The site on flagellar FliJ from Chromobacterium poses a mixed chemical problem. Its helices set tryptophan, leucine and methionine among many acidic and basic side chains, so a binder has to cover nonpolar surface without stranding the neighbouring charges away from water.

Target sequence: MAGFTYRLEPLLGFRQSSLQLTRQALSAAEGRLDAARQNLRRAEEDVLVCEQALGVLAGNPPMYLSALSFLREQRLCCRALSKAVAEAEQDCEQAWAVLQHARMELRQVEKHKERHRLAAREREQRKVFREQDEAWLQRRRQGGA

The binder is an antibody Fv, numbered sequentially along each chain, with its residues marked heavy or light.

Starting sequence: VH: QVQLQESGPGLVKPSETLSLTCTVSGFQNERVQFHWVRQAPGKGLEWLGVIYFNEDTEYNTPFTSRLTISVDTSKNQFSLKLSSVTAADTAVYYCARGGYFGPFHWGQGTLVTVSS VL: EIVLTQSPDFQSVTPKEKVTITCRASQSVRSKLHWYQQKPDQSPKLLIKHASQLESGIPSRFSGSGSGTDFTLTINSLEAEDAATYYCQQYKSLPYTFGQGTKLEIK

Computed backbone of the complex, before any changes:
């Protein structure tokens, strides 16, 4: 039988919803980081492929020069993508810090609810004990020793 | 450079409390986490728990009743207390510092033997 | 709790051979997995972070691959100094867990 009603249940629900939103924000930031890492890996692979192609193109000067120009552009792209990865990492760390604050706030309300739940159980147990004592005393009087 | 140094008694009697301290260079901001990990002789690695900047803790399930992790930010120290130890708690204990993405930066480890 | 299962538990390997160690997670950890090397009487040493990113100062003969539930550590051309126990570790969710370890010995 649930005899306990927690007066701040709406605040508990609000803090749970806020935590869920911060979890979603962190998940979205992690998705962007994964995408940024994939973009960098692809660009690094393109650089490798292009470097290997230069050896094959040595006998074709116009194509060799075009490959050098492309390689230089791809290396600049790798630098930009490395910076994007670092920024996405920083975004994840910030989203995680926000999530930890939301966890702390939820934990405060959970601890408050548990303290009140235990206090209500103690009051109910003392009440039951007094009722049992009174019933026992009434039986003794009626039994008339 | 992050450096961690475990300290504490190497021998603890059964049923007593194992107490260890980790001293950390550069006690950090709210993004760092402090962990304890142990390794019984000849066995694998077992994560024990973590303490966060806000001093909230999370413990591995088998240890929730026996383990306490705490921090003293004024001394750049965090501590482990494991109560009611048995021979099964004999292990090398590592403290570790982690960030959200960063892998653990490990201490050197300290052997704790639980023996009469 | 996410259980990490490594395979094999033990392998004796001739120098210069390629070694492959696998780690299977009981549920997806995406790419949140690290690989460690541990030599006797030493703390674990990070080799590979985020499933595939080689740690600074680690020889290029080490590589990592995989995502989701299946991960692989590869050592191309094993050296004598690579004799050690290798662990995968997930950091997707608490409790953080390690694989049971794979011990490599040199023939």

Every structure here, and every rise, fall or lack of change in binding, is a computational estimate rather than a measurement.

## Step 1: CDR-H2 and L2

Mutating heavy glutamate 58 to aspartate and light serine 52 to threonine sends computed binding up. The starting antibody has no reliable placement, whereas this one settles with heavy Asp58 forming salt bridges to target Arg103 and Arg107. Light Thr52 only grazes target Arg41, so the shorter acid seems the likelier contributor, though neither mutation is tested alone. This becomes the parent sequence.

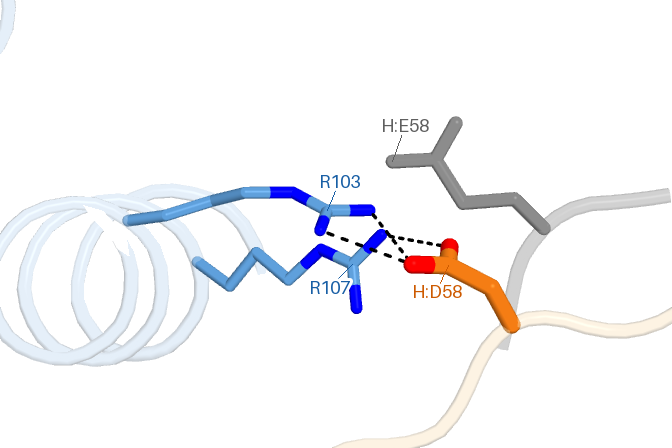
Heavy glutamate 58 to aspartate beside target Arg103 and Arg107, with the old side chain gray, the new one orange and target residues blue. Throughout, dashed lines are the polar contacts of just the one model drawn; only those that persist from model to model count as bonds in the text.

## Step 2: CDR-H2, H3 and L1

With heavy asparagine 54 to leucine, heavy phenylalanine 101 to arginine and light arginine 30 to tyrosine, computed binding goes down. Heavy Arg101 pairs with target Glu30 but gives up the ring's packing against target Leu33, Glu89, Cys92 and Glu93. A hydrogen bond to the target Gln100 backbone and salt bridges to target Asp34 and Arg107 also disappear, probably more than the new pair repays. The parent sequence stays.

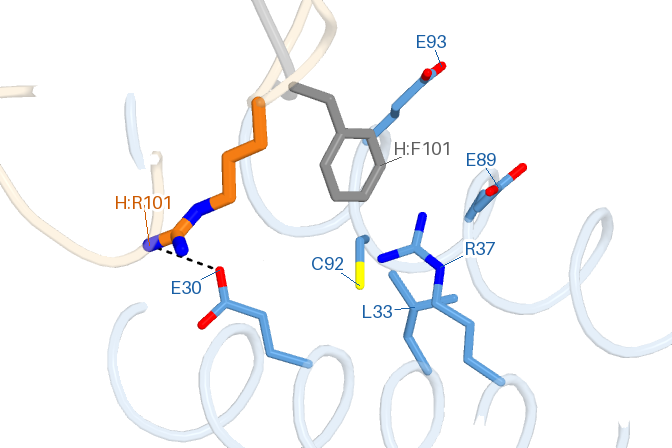
Heavy phenylalanine 101 to arginine among target Glu30, Leu33, Cys92 and Glu93.

## Step 3: CDR-H3 and L2

Heavy glycine 99 to arginine and light histidine 50 to glutamate take computed binding far down, leaving no dependable complex. In the parent sequence, which is kept, light His50 hydrogen-bonds to target Arg37 and Glu89. A glutamate there may be repelled by Glu89, although the bulk added at heavy 99 could also matter.

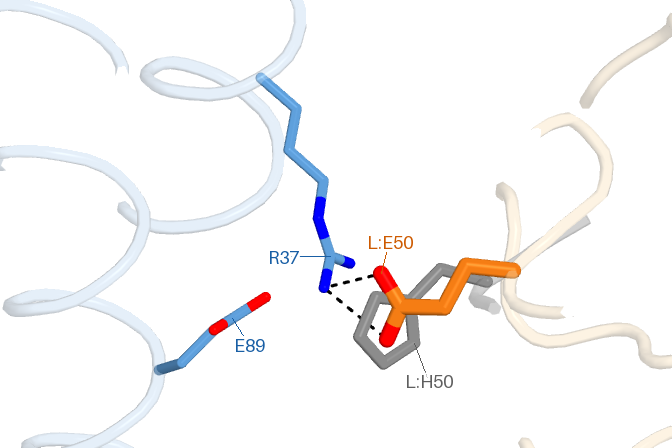
Light histidine 50 to glutamate near target Arg37 and Glu89.

## Step 4: CDR-H2 and H3

The mutations are heavy asparagine 54 to serine, heavy aspartate 56 to glycine and heavy tyrosine 100 to arginine, and computed binding drops sharply. Beforehand, heavy Asn54 bonds to the target Gln100 backbone and heavy Asp56 pairs with target Arg107. Heavy Tyr100 lies against target Leu26, Cys92, Glu93 and Trp96 and hydrogen-bonds to Glu30. The variant cannot be placed reliably, so the cause is unresolved, and it is discarded.

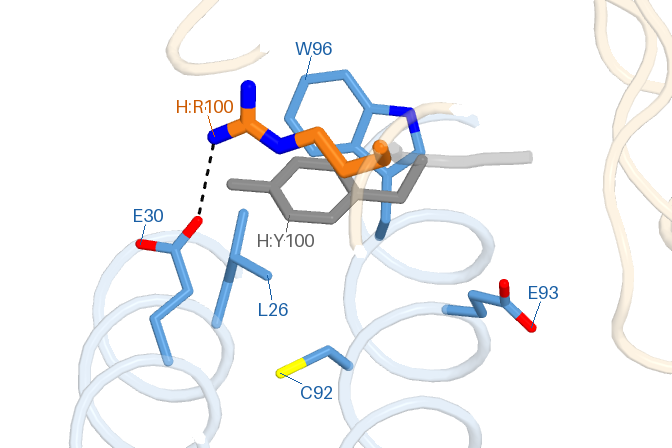
Heavy tyrosine 100 to arginine with target Leu26, Glu30, Glu93 and Trp96.

## Step 5: CDR-H1, L1 and L2

After heavy glutamate 30 to lysine, light lysine 32 to arginine and light histidine 50 to asparagine, computed binding holds about level. The salt bridge from light 32 moves from target Glu30 to Asp34. Light Asn50 still rests on target Arg37 without the histidine's hydrogen bonds, suggesting that those bonds are dispensable or compensated. Heavy 30 contributes little contact in either form. The parent sequence is retained.

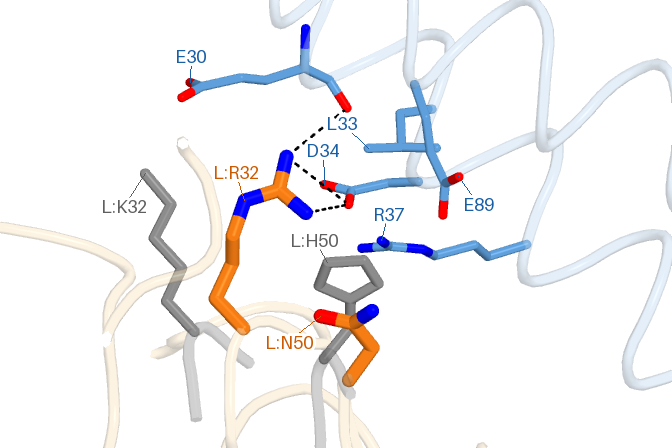
Light histidine 50 to asparagine and light lysine 32 to arginine near target Glu30, Asp34 and Arg37.

## Step 6: CDR-H3 and L2

Changing heavy tyrosine 100 to serine and light histidine 50 to alanine brings computed binding steeply down. No convincing binding mode remains. Both mutations replace rings with small side chains, plausibly leaving target Trp96 and Arg37 poorly covered. Neither is carried forward.

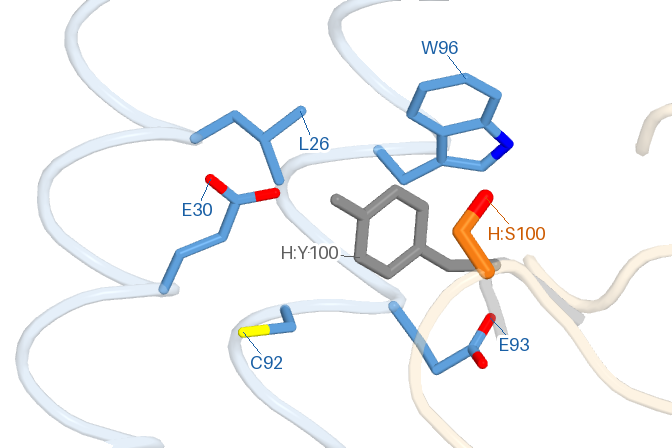
Heavy tyrosine 100 to serine beside target Leu26, Cys92 and Trp96.

## Step 7: CDR-H3 and L3

Heavy glycine 99 to lysine, heavy tyrosine 100 to arginine and light lysine 92 to serine come together, and computed binding goes up. Heavy Lys99 packs against target Glu93, which the glycine only brushes. Heavy Arg100 loses several of the tyrosine's contacts but keeps target Trp96. The backbones of heavy Arg100 and Phe101 now hydrogen-bond to target Glu93, and the phenyl ring trades target Leu33 for Leu26. Light 92 has no lasting contact before or after.

The same arginine appears in step 4, so its value seems to depend on the accompanying mutations. This variant is the new parent sequence.

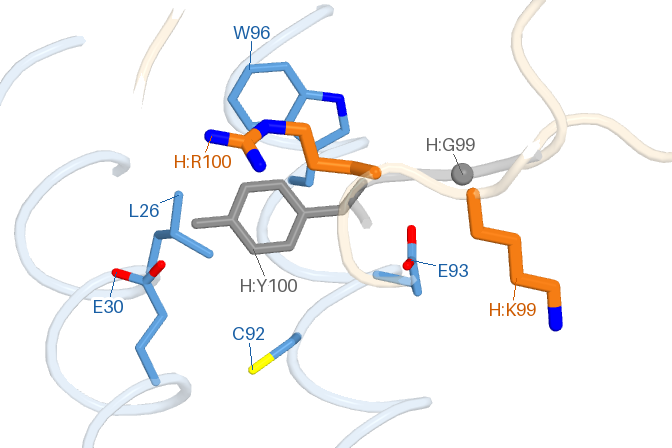
Heavy tyrosine 100 to arginine and heavy glycine 99 to lysine near target Glu93 and Trp96.

## Step 8: CDR-H1, H2 and H3

With heavy arginine 31 to serine, heavy aspartate 56 to asparagine and heavy lysine 99 to asparagine, computed binding falls a long way. The shorter side chains may no longer reach target Glu93 and Gln94, and neutral heavy Asn56 cannot form a salt bridge with target Arg107. No trustworthy structure is available to check this, and the parent sequence stands.

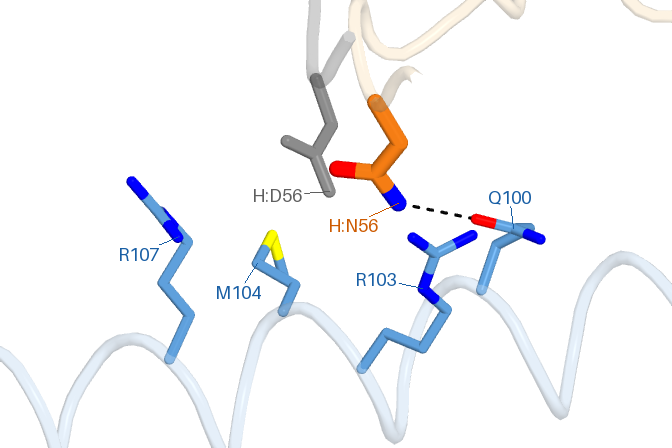
Heavy aspartate 56 to asparagine near target Arg103, Met104 and Arg107.

## Step 9: CDR-H1, H2 and L2

Heavy arginine 31 to leucine, heavy tyrosine 52 to valine and light histidine 50 to isoleucine drive computed binding far down. Aliphatic side chains cannot reproduce the hydrogen bonds to target Gln94 and Arg37, and valine probably covers less of target Trp96 and Gln100 than tyrosine does. The variant finds no clear placement and is dropped.

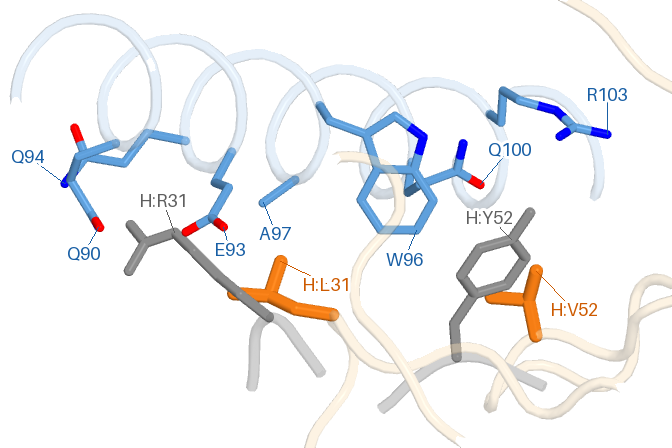
Heavy arginine 31 to leucine and heavy tyrosine 52 to valine with target Gln94, Trp96 and Gln100.

## Step 10: CDR-H2 and L1

On mutating heavy aspartate 56 to glycine and light lysine 32 to tyrosine, computed binding rises. Light Tyr32 packs against and hydrogen-bonds to target Glu30, replacing the lysine's salt bridges to Glu30 and Asp34. The bridges from heavy 56 to target Arg107 and from light Arg30 to target Asp34 also go.

In exchange, heavy Phe53 meets target Ala97, heavy Asn54 bonds to the target Gln100 backbone, and light Ser31 bonds to target Arg37. A closer overall fit may outweigh the lost charge pairs. Both mutations enter the parent sequence.

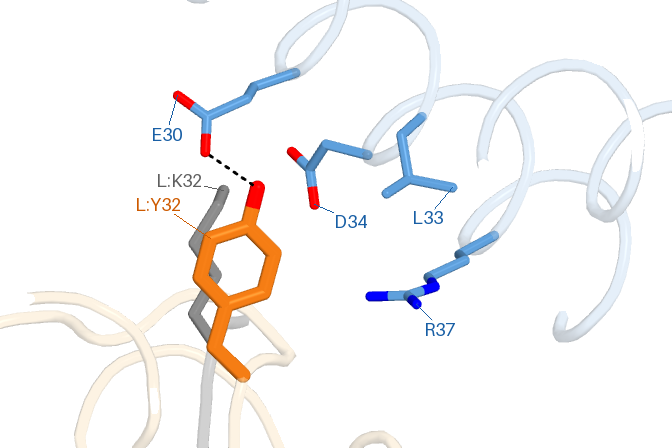
Light lysine 32 to tyrosine beside target Glu30, Asp34 and Arg37.

## Step 11: CDR-H2 and H3

Heavy phenylalanine 53 to arginine and heavy phenylalanine 101 to asparagine send computed binding sharply down. In the parent sequence, the first ring covers target Ala97 and Gln100, and the second covers target Leu26, Glu30, Cys92 and Glu93. Polar replacements probably suit these patches poorly. The complex becomes uncertain, and the mutations are set aside.

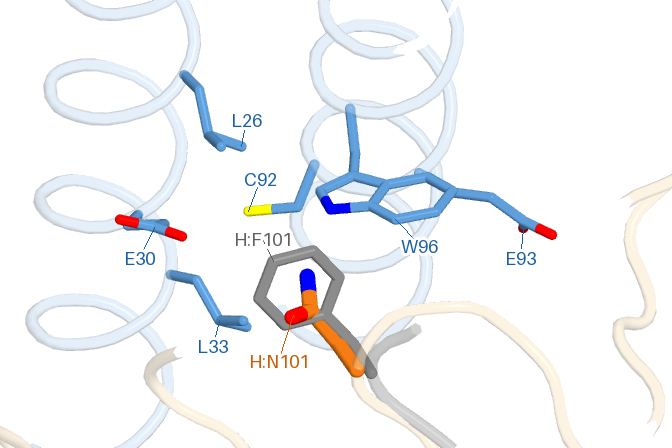
Heavy phenylalanine 101 to asparagine among target Leu26, Cys92 and Glu93.

## Step 12: CDR-H1 and L1

This step combines heavy glutamine 33 to phenylalanine, light arginine 30 to threonine and light serine 31 to aspartate, and computed binding goes far down. The light mutations may disturb hydrogen bonds to the target Glu30 backbone and Arg37. Heavy Gln33 only skims target Trp96, so its contacts explain little. No credible complex emerges, and the parent sequence stays.

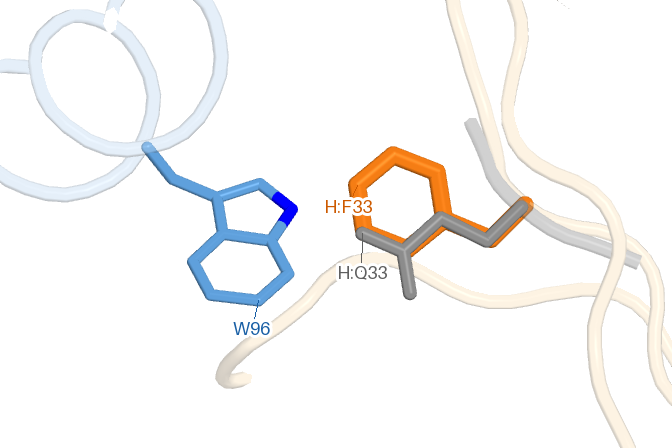
Heavy glutamine 33 to phenylalanine near target Trp96, overlaid on the parent pose.

## Step 13: CDR-H3 and L1

Following heavy phenylalanine 101 to leucine and light arginine 30 to asparagine, computed binding plunges. Leucine is nonpolar but lacks the ring's broad face, so shape may matter at heavy 101. Equally, light Asn30 may be too short to reach the target Glu30 backbone. The variant has no settled position and is not kept.

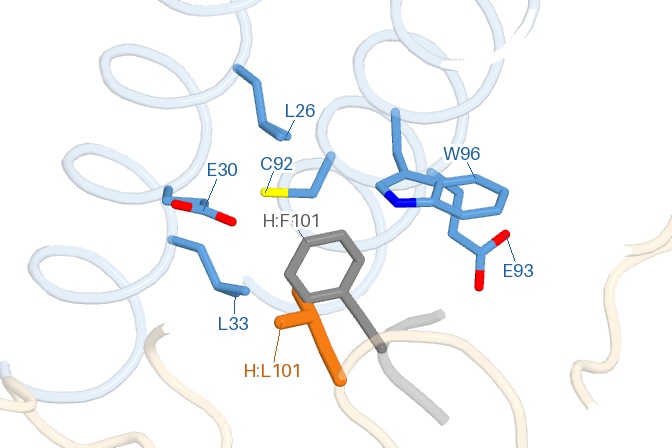
Heavy phenylalanine 101 to leucine with target Leu26, Glu30, Cys92 and Glu93.

## Step 14: CDR-H2, L1 and L3

Heavy tyrosine 52 to arginine, light tyrosine 32 to glutamine and light tyrosine 91 to tryptophan pull computed binding down heavily. These tyrosines respectively cover target Trp96 and Gln100, bond to target Glu30, and bond to target Arg37. Losing their ring-and-hydroxyl geometry is a plausible cause, but the model is too uncertain to say which matters. The parent sequence is unchanged.

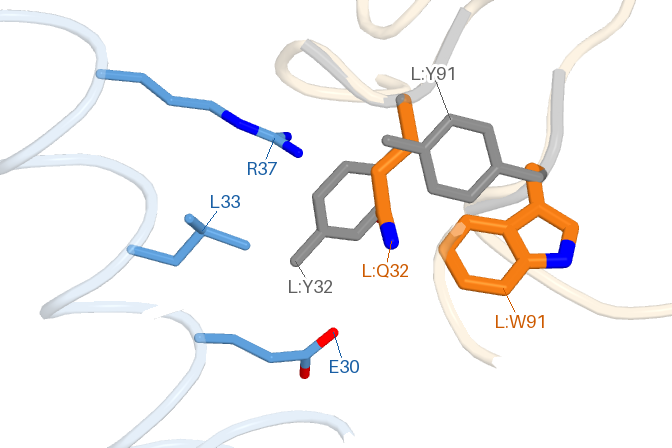
Light tyrosine 32 to glutamine and light tyrosine 91 to tryptophan near target Glu30, Leu33 and Arg37, overlaid on the parent pose.

## What the predictions favor

The best design is the one from step 10, which also carries the mutations of steps 1 and 7. Its computed binding is far above that of the start, and its interface is modelled with moderate confidence.

Final sequence: VH: QVQLQESGPGLVKPSETLSLTCTVSGFQNERVQFHWVRQAPGKGLEWLGVIYFNEGTDYNTPFTSRLTISVDTSKNQFSLKLSSVTAADTAVYYCARGKRFGPFHWGQGTLVTVSS VL: EIVLTQSPDFQSVTPKEKVTITCRASQSVRSYLHWYQQKPDQSPKLLIKHATQLESGIPSRFSGSGSGTDFTLTINSLEAEDAATYYCQQYSSLPYTFGQGTKLEIK

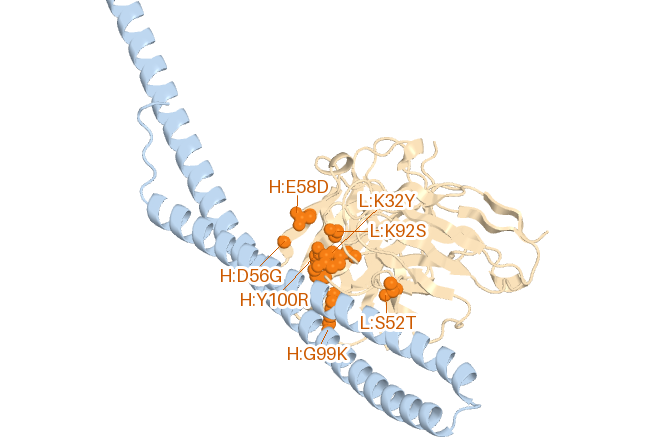
The final complex, with the target pale blue, the binder pale orange and side chains that differ from the start as orange spheres.

The predictions favor aromatic packing surrounded by polar contacts. Heavy Phe101 covers target Leu26 and Cys92, while heavy Tyr52 and Phe53 cover target Trp96, Ala97 and Gln100. Long basic side chains at heavy 99 and 100 lie against target Glu93 and Trp96, with the loop backbone bonding to Glu93.

Around this core, heavy Arg31 and Asn54 supply hydrogen bonds, and a short acid at heavy 58 pairs with target Arg103. Light Arg30 and Tyr32 hydrogen-bond to target Glu30, and light Ser31, His50 and Tyr91 to target Arg37. Salt bridges from heavy 56 and light 32 appear expendable.

The predictions disfavor combinations that remove the rings at heavy 52, 53 or 101, shorten heavy Arg31, or make light 50 acidic or aliphatic. Because the mutations always come in groups, each of these preferences remains an inference.